Client: The target is an EthD family reductase from Shimazuella.

Target sequence: MVKVQGLYKNVVDLDEFEDYYTKVIIPKVLSVPGVLKMEYTTLYHATSEQPEGLSNIHVLTETYFDSMEEMRRILSSEEGVAITKLITALADEEELVQIHSYIAQEKVIYAPKWIERKTEGEIIEIIDLDNLDLR

Starting binder: MSKKKLDNGEINQDFINPKGIPYSATLTVKDGDFSFDVKGKVTPDDRFIAFWPILMNSASVIPEKVREKMYKALQ

The predicted pose of the binder on its target:
Amino acid sequence: MVKVQGLYKNVVDLDEFEDYYTKVIIPKVLSVPGVLKMEYTTLYHATSEQPEGLSNIHVLTETYFDSMEEMRRILSSEEGVAITKLITALADEEELVQIHSYIAQEKVIYAPKWIERKTEGEIIEIIDLDNLDLR
Amino acid sequence: MSKKKLDNGEINQDFINPKGIPYSATLTVKDGDFSFDVKGKVTPDDRFIAFWPILMNSASVIPEKVREKMYKALQ
């Protein structure tokens, strides 16, 4: 699974930015066939006390694609270009907002999951369903 | 407050592809146009992986006329 990450530095108004992003940008992205999901993450404690170059990163966005080929096809489409224009306009609108984009390969490794089992007719224990094997 | 634009110049960025192989990309902006060069052992995907993030990361300093050409080059 491939994803596009956007780090947004020096966001002036976090509530206004989130409102615009979630009401305008995300619906457009999710409407494109082949986009699997988006995640919008607010980073607390994004202060000047972070190491140089990492300070004031307030928002992480992640857009998920099935493959590198699907990501390239979608980002190269008319819809993908229109979304790119909308996102880059955020930097033009507010000179302090800086966009740092990454194209990333994801590997997901799950912790053991337990199904809660109850002793008296209910399940009380959590069983790791993803790592269960026949042993 | 003021927007500083790169009317003539270069943006260079280093990358590592999914196989861990380094490459570099240079966006050259000149006379309302651009050229894009990639150095290293690259695939078409590696070229896109460099072009799109350079556009995203540098949008605020790339003149709008040049950016419009870059958007078209994505297609």

Consultant: All structures and binding effects here come from computation, not measurement.

Client: Would you expect F48L to destabilise the complex?

Consultant: No, stability likely stays the same. In the binder's first helix, F48 rests against the target's M71, R72 and L75. The smaller leucine keeps only R72, so the ring's full reach appears dispensable. The starting binder remains the incumbent, the best design so far.

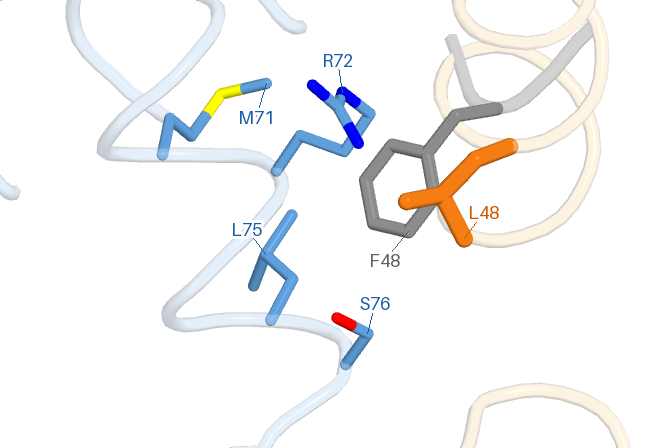
F48L beside target M71, R72, L75 and S76, with the old side chain gray, the new one orange and target residues blue. Only one of the repeated predictions is pictured each time, with dashes for its possible hydrogen bonds; some don't hold up in repeat predictions, and the text doesn't count them.

Client: Tag the candidate with S2G, I49A and L74I as better, worse or a tie.

Consultant: A predicted tie. Binder position 2 is in a loop with no lasting hold on the target. In the first helix, alanine gives up most of I49's contact with target M68 and I103. In the second, I74 stays against target V81 and keeps the backbone hydrogen bond to S76, which it now also leans on. None of these swaps is kept.

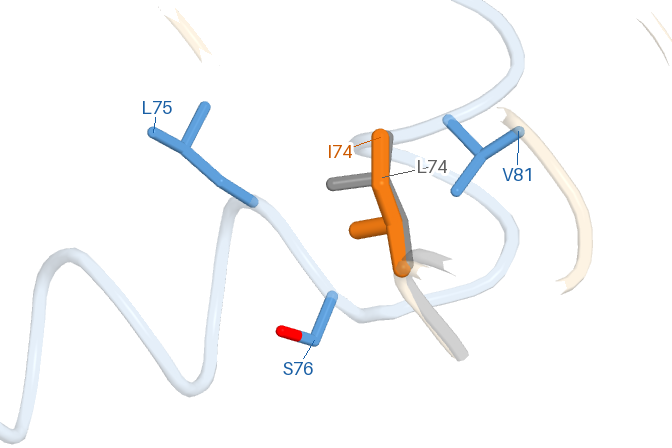
L74I with target L75, S76 and V81.

Client: Which direction does affinity move with M1T?

Consultant: Nowhere; predicted affinity stays put. Neither methionine nor threonine engages the target from this end of the binder.

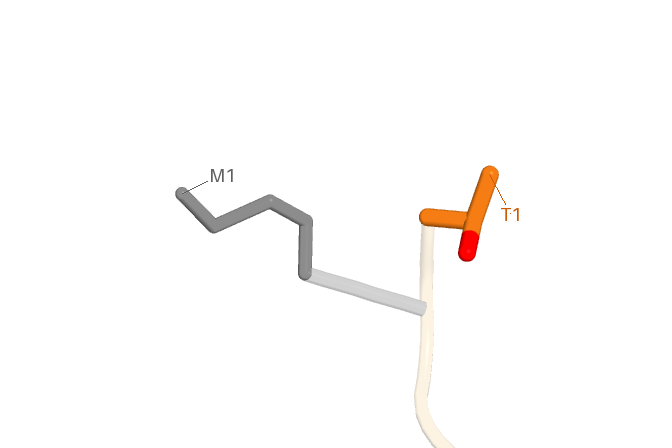
M1T, with the old binder overlaid on the new pose and no target residue near enough to draw.

Client: Does F48M make this a weaker binder?

Consultant: Not weaker, just equivalent in the model. Methionine retains target R72 and L75 but lets go of M71. As with leucine, a flexible nonpolar side chain seems an adequate substitute for the ring.

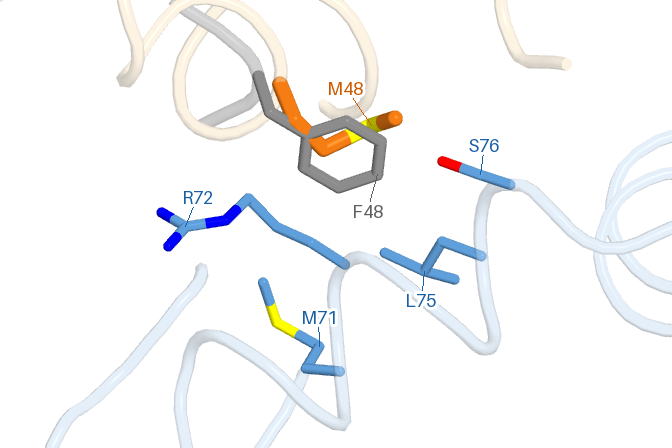
F48M amid target M71, R72, L75 and S76.

Client: Would you expect N57L to destabilise the complex?

Consultant: No, stability is likely unchanged. N57, in the binder's first helix, touches target H100 and hydrogen-bonds to the backbone of S101 in a strand. Leucine cannot make that bond and only grazes I99 and H100. Binder W52 meanwhile shifts its hydrogen bond from target T84 to S101, which may compensate.

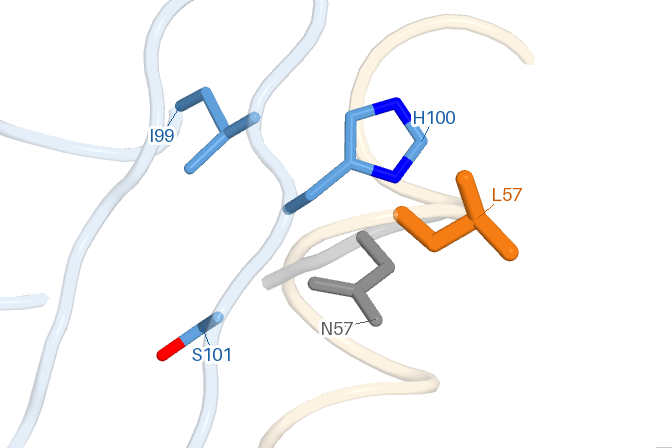
N57L near target I99, H100 and S101.

Client: Better, worse or tie for A59L?

Consultant: Worse, by prediction. Both side chains meet target T88 from the binder's first helix. Binder P53 loses target I103 and M56 loses I87, but that also happens with N57L, which ties. Leucine may be too bulky here, though the contacts don't establish it.

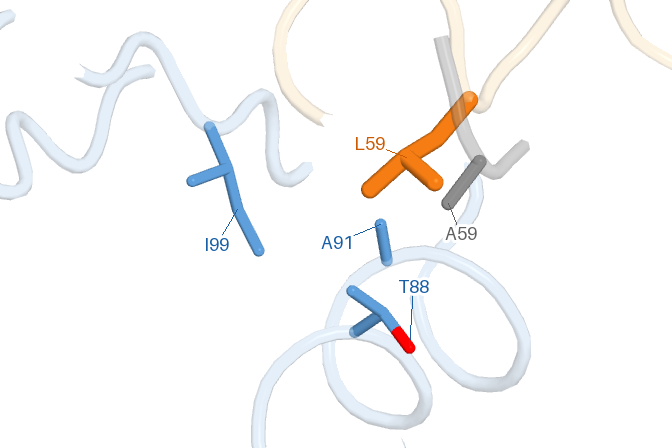
A59L with target T88, A91 and I99.

Client: Which way does affinity go with W52Y?

Consultant: It is expected to hold level. In the binder's first helix, W52 lies against target V4, L75 and S101 and hydrogen-bonds to T84. Tyrosine loses V4 and S101 but keeps L75 and the T84 bond, while binder P53 picks up S101. Either aromatic with a polar group seems to serve.

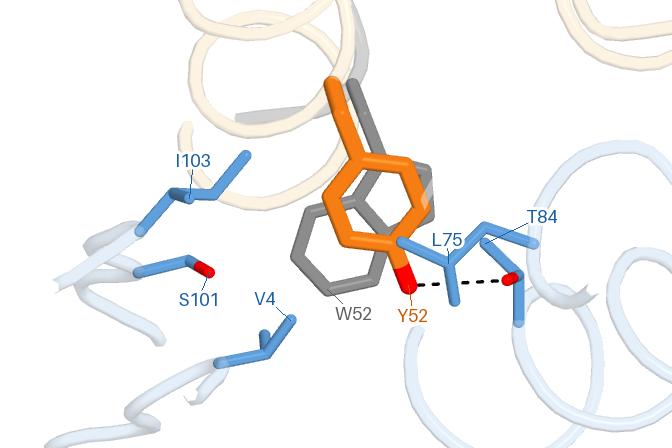
W52Y among target V4, L75, T84, S101 and I103.

Client: I wonder whether M56K, N57F and S60H together weaken binding.

Consultant: Yes, the prediction is a weaker binder. All sit in the first helix. Lysine trades M56's nonpolar contact with target I87 for contact with I99 and a hydrogen bond to S101. F57 still touches target H100 but loses the bond to the S101 backbone, and H60 meets A91 as serine does. Putting a charge in a partly greasy site could be costly, but no swap can be singled out.

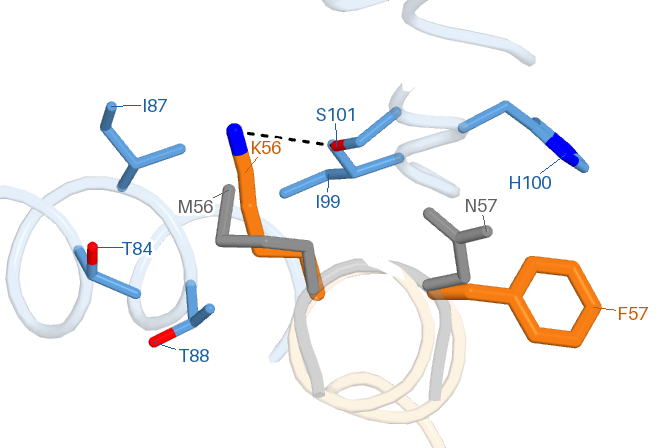
M56K and N57F with target T84, I87, T88, I99, H100 and S101.

Client: Would F48M, Y71H and L74M destabilise the complex?

Consultant: Yes, it is likely destabilised. In the binder's second helix, Y71 covers target V81, T84 and K85 and hydrogen-bonds to T88. The shorter histidine loses V81 and that bond. M74 keeps V81 but drops the backbone bond to S76, and M48 meets target L75 and S76 while leaving M71 and R72. Since F48M ties alone, suspicion falls on the other swaps or the combination.

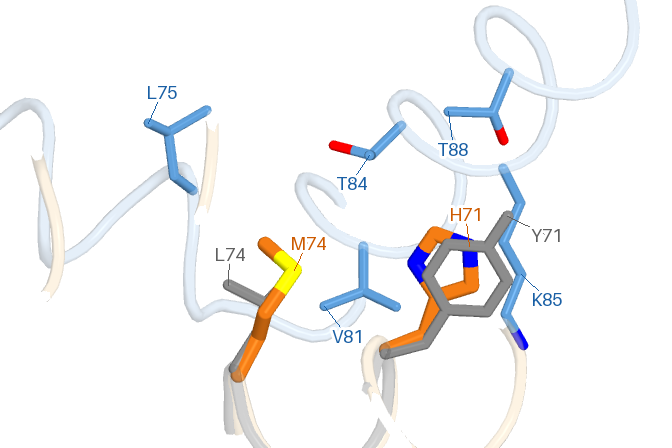
Y71H and L74M against target L75, V81, T84, K85 and T88.

Client: How would you tag L74Q: better, worse or tie?

Consultant: A computed tie. Glutamine preserves leucine's contact with target V81 and backbone bond to S76, and adds hydrogen bonds to T84 and the L75 backbone. Those may only repay the cost of taking an amide out of water.

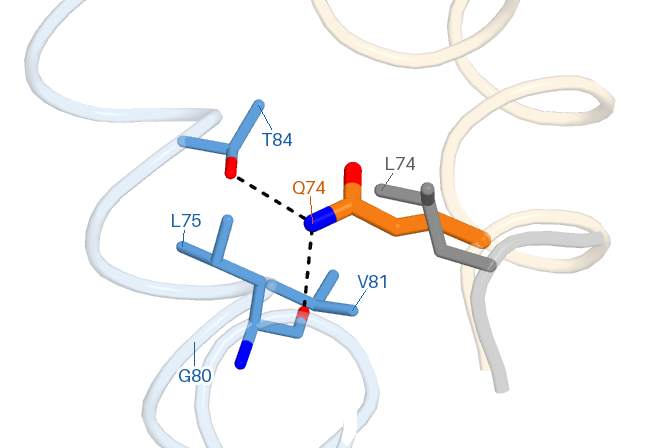
L74Q beside target L75, G80, V81 and T84.

Client: Where does affinity move with P53L?

Consultant: Upward, in the prediction. From the binder's first helix, proline reaches only target I103, whereas leucine spreads along the strand over S101, Y102 and I103. It also restores a backbone NH, which generally suits a helix. Both effects may help, outweighing losses such as binder L74's backbone bond to target S76. This candidate becomes the incumbent.

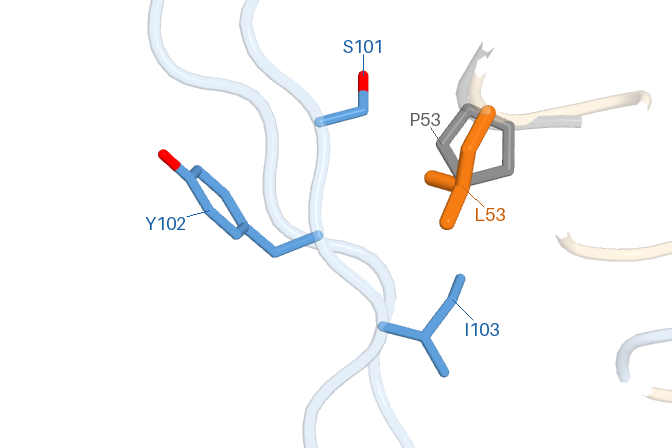
P53L along target S101, Y102 and I103.

Client: Might Q75E make that a weaker binder?

Consultant: No, it is modelled as equivalent. The binder's last residue lies against target V81 either way, and the added charge finds no partner. Q75 stays.

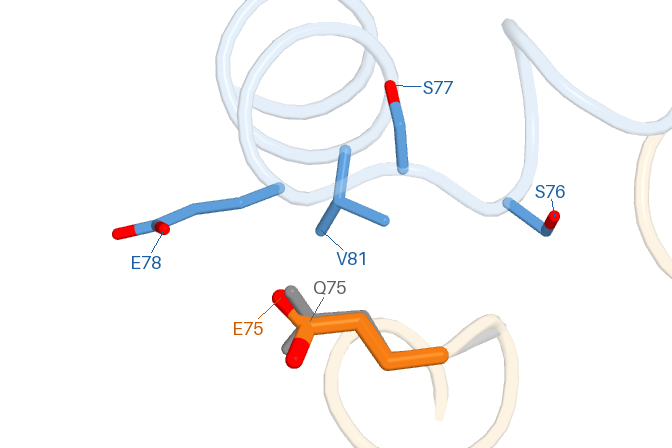
Q75E near target S76, S77, E78 and V81.

Client: Do you expect Y71P to destabilise the complex?

Consultant: Yes, that is the likely result. Proline touches target V81, T84 and K85 but cannot make tyrosine's hydrogen bond to T88. Binder E68 also loses its salt bridge to target K85, and L74 slips off V81, which would fit proline distorting the second helix. Both candidates that replace Y71 lose the T88 bond and fare worse.

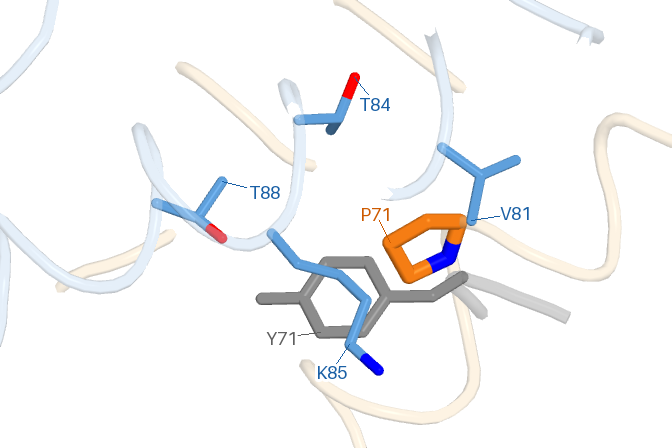
Y71P with target V81, T84, K85 and T88.

Client: Tag the combination of P44I, L55R and N57K.

Consultant: Far worse, as predicted binding goes. In the binder's first helix, position 44 only brushes target R72 before and after. L55 skims target T84 and T88, and arginine skims just T84. K57 loses the bond to the S101 backbone and finds no replacement. Binder W52 also loses its bond to target T84, and M56 leaves I87. New positive charges may unsettle this region, but the blame cannot be divided among the swaps.

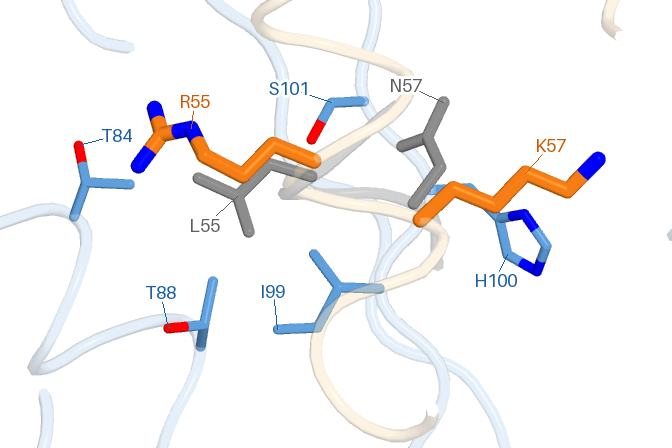
N57K and L55R with target T84, T88, I99, H100 and S101.

Client: In which direction do P18E, T43D and I49T take affinity?

Consultant: Predicted affinity rises, making this the new incumbent. The binder's loop position 18 hardly reaches target M68 either way, and loop position 43 stays clear. Threonine gives up I49's contacts with target M68 and M71 and only grazes R72 and I103. Elsewhere, binder K5 regains a salt bridge with target D92, and D45 settles against R72. Aspartate just before a helix can stabilise its start, but the swapped residues' own contacts don't explain the gain, and none earns individual credit.

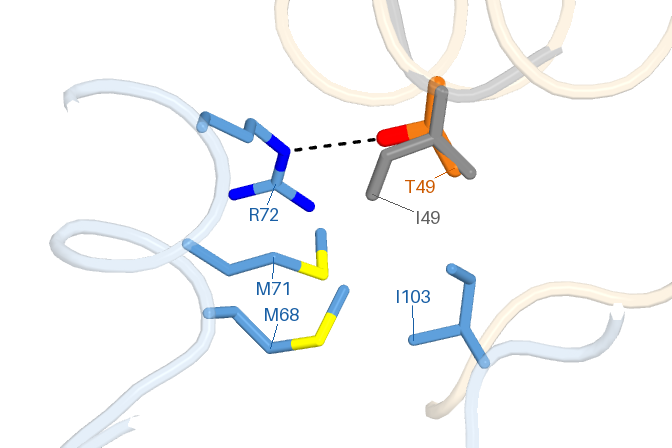
I49T with target M68, M71, R72 and I103.

Client: Could you tell me whether M1N weakens binding?

Consultant: The model has it no weaker, just equivalent. Like methionine, asparagine at the binder's tip forms no persistent contact with the target.

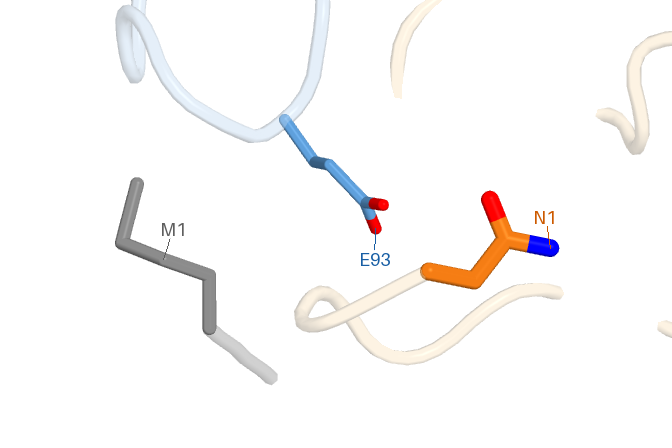
M1N near target E93, with the old binder overlaid on the new pose.

Client: Would M1S destabilise the complex?

Consultant: No, stability probably stays the same. Serine also leaves the target alone, so binder position 1 seems indifferent to these swaps, and methionine stays.

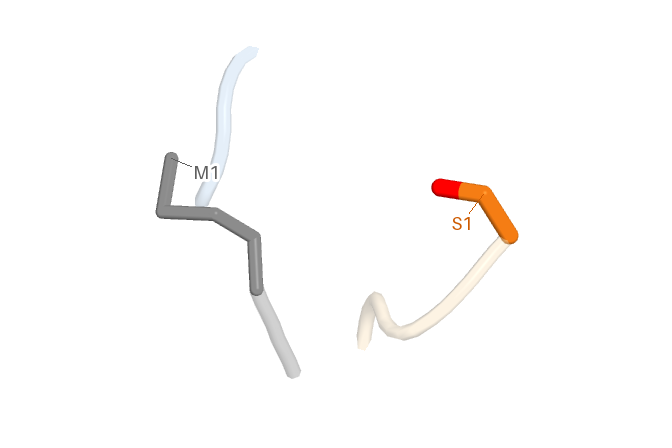
M1S, with the old binder overlaid on the new pose and no target residue within drawing range.

Client: Better, worse or tie for K3Y, L74F and Q75M?

Consultant: Worse, in the computed comparison. The binder's loop residue K3 hydrogen-bonds to the backbone of target D92. Tyrosine instead bonds to N10 and Q98 and lies against L96 and Q98. F74 keeps target V81, while M75 moves from V81 to E78. The new contacts apparently fail to make up for the old, though which swap is responsible is unclear.

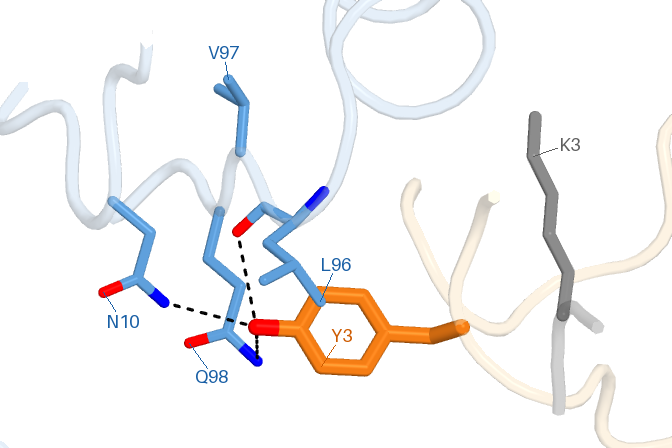
K3Y with target N10, L96, V97 and Q98, the old binder overlaid on the new pose.

Client: Which design comes out best overall?

Consultant: The incumbent, carrying P53L, P18E, T43D and I49T. It is predicted to bind far better than the start, and its interface is modelled with confidence.

Its sequence: MSKKKLDNGEINQDFINEKGIPYSATLTVKDGDFSFDVKGKVDPDDRFTAFWLILMNSASVIPEKVREKMYKALQ

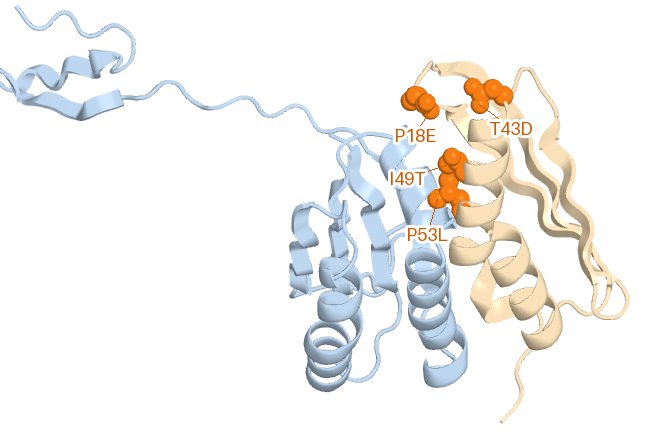
The whole final complex, with the target pale blue, the binder pale orange and side chains that differ from the start as orange spheres.

Client: What does this target want from a binder?

Consultant: The predictions favor a largely nonpolar first helix spanning the target's helices and strands. Leucine at binder position 53, against target S101 and I103, is the only swap that helps on its own. Position 52 suits an aromatic that covers target L75 and hydrogen-bonds to T84, and position 48 accepts phenylalanine, leucine or methionine beside target R72. The best design also keeps M56 against target I87, a small A59 against T88, and N57 bonded to the S101 backbone, although leucine ties there.

In the second helix, they favor Y71 with its hydrogen bond to target T88, while position 74, beside target V81, tolerates leucine or glutamine. Salt bridges complete the interface: binder D45 with target R72, E68 with K85, and both K5 and R67 with D92, whose backbone also bonds to binder K3.

The swaps to avoid are leucine at binder position 59 and proline at 71. Positive charges at 55 to 57 also deserve caution, though that evidence comes only from combined swaps.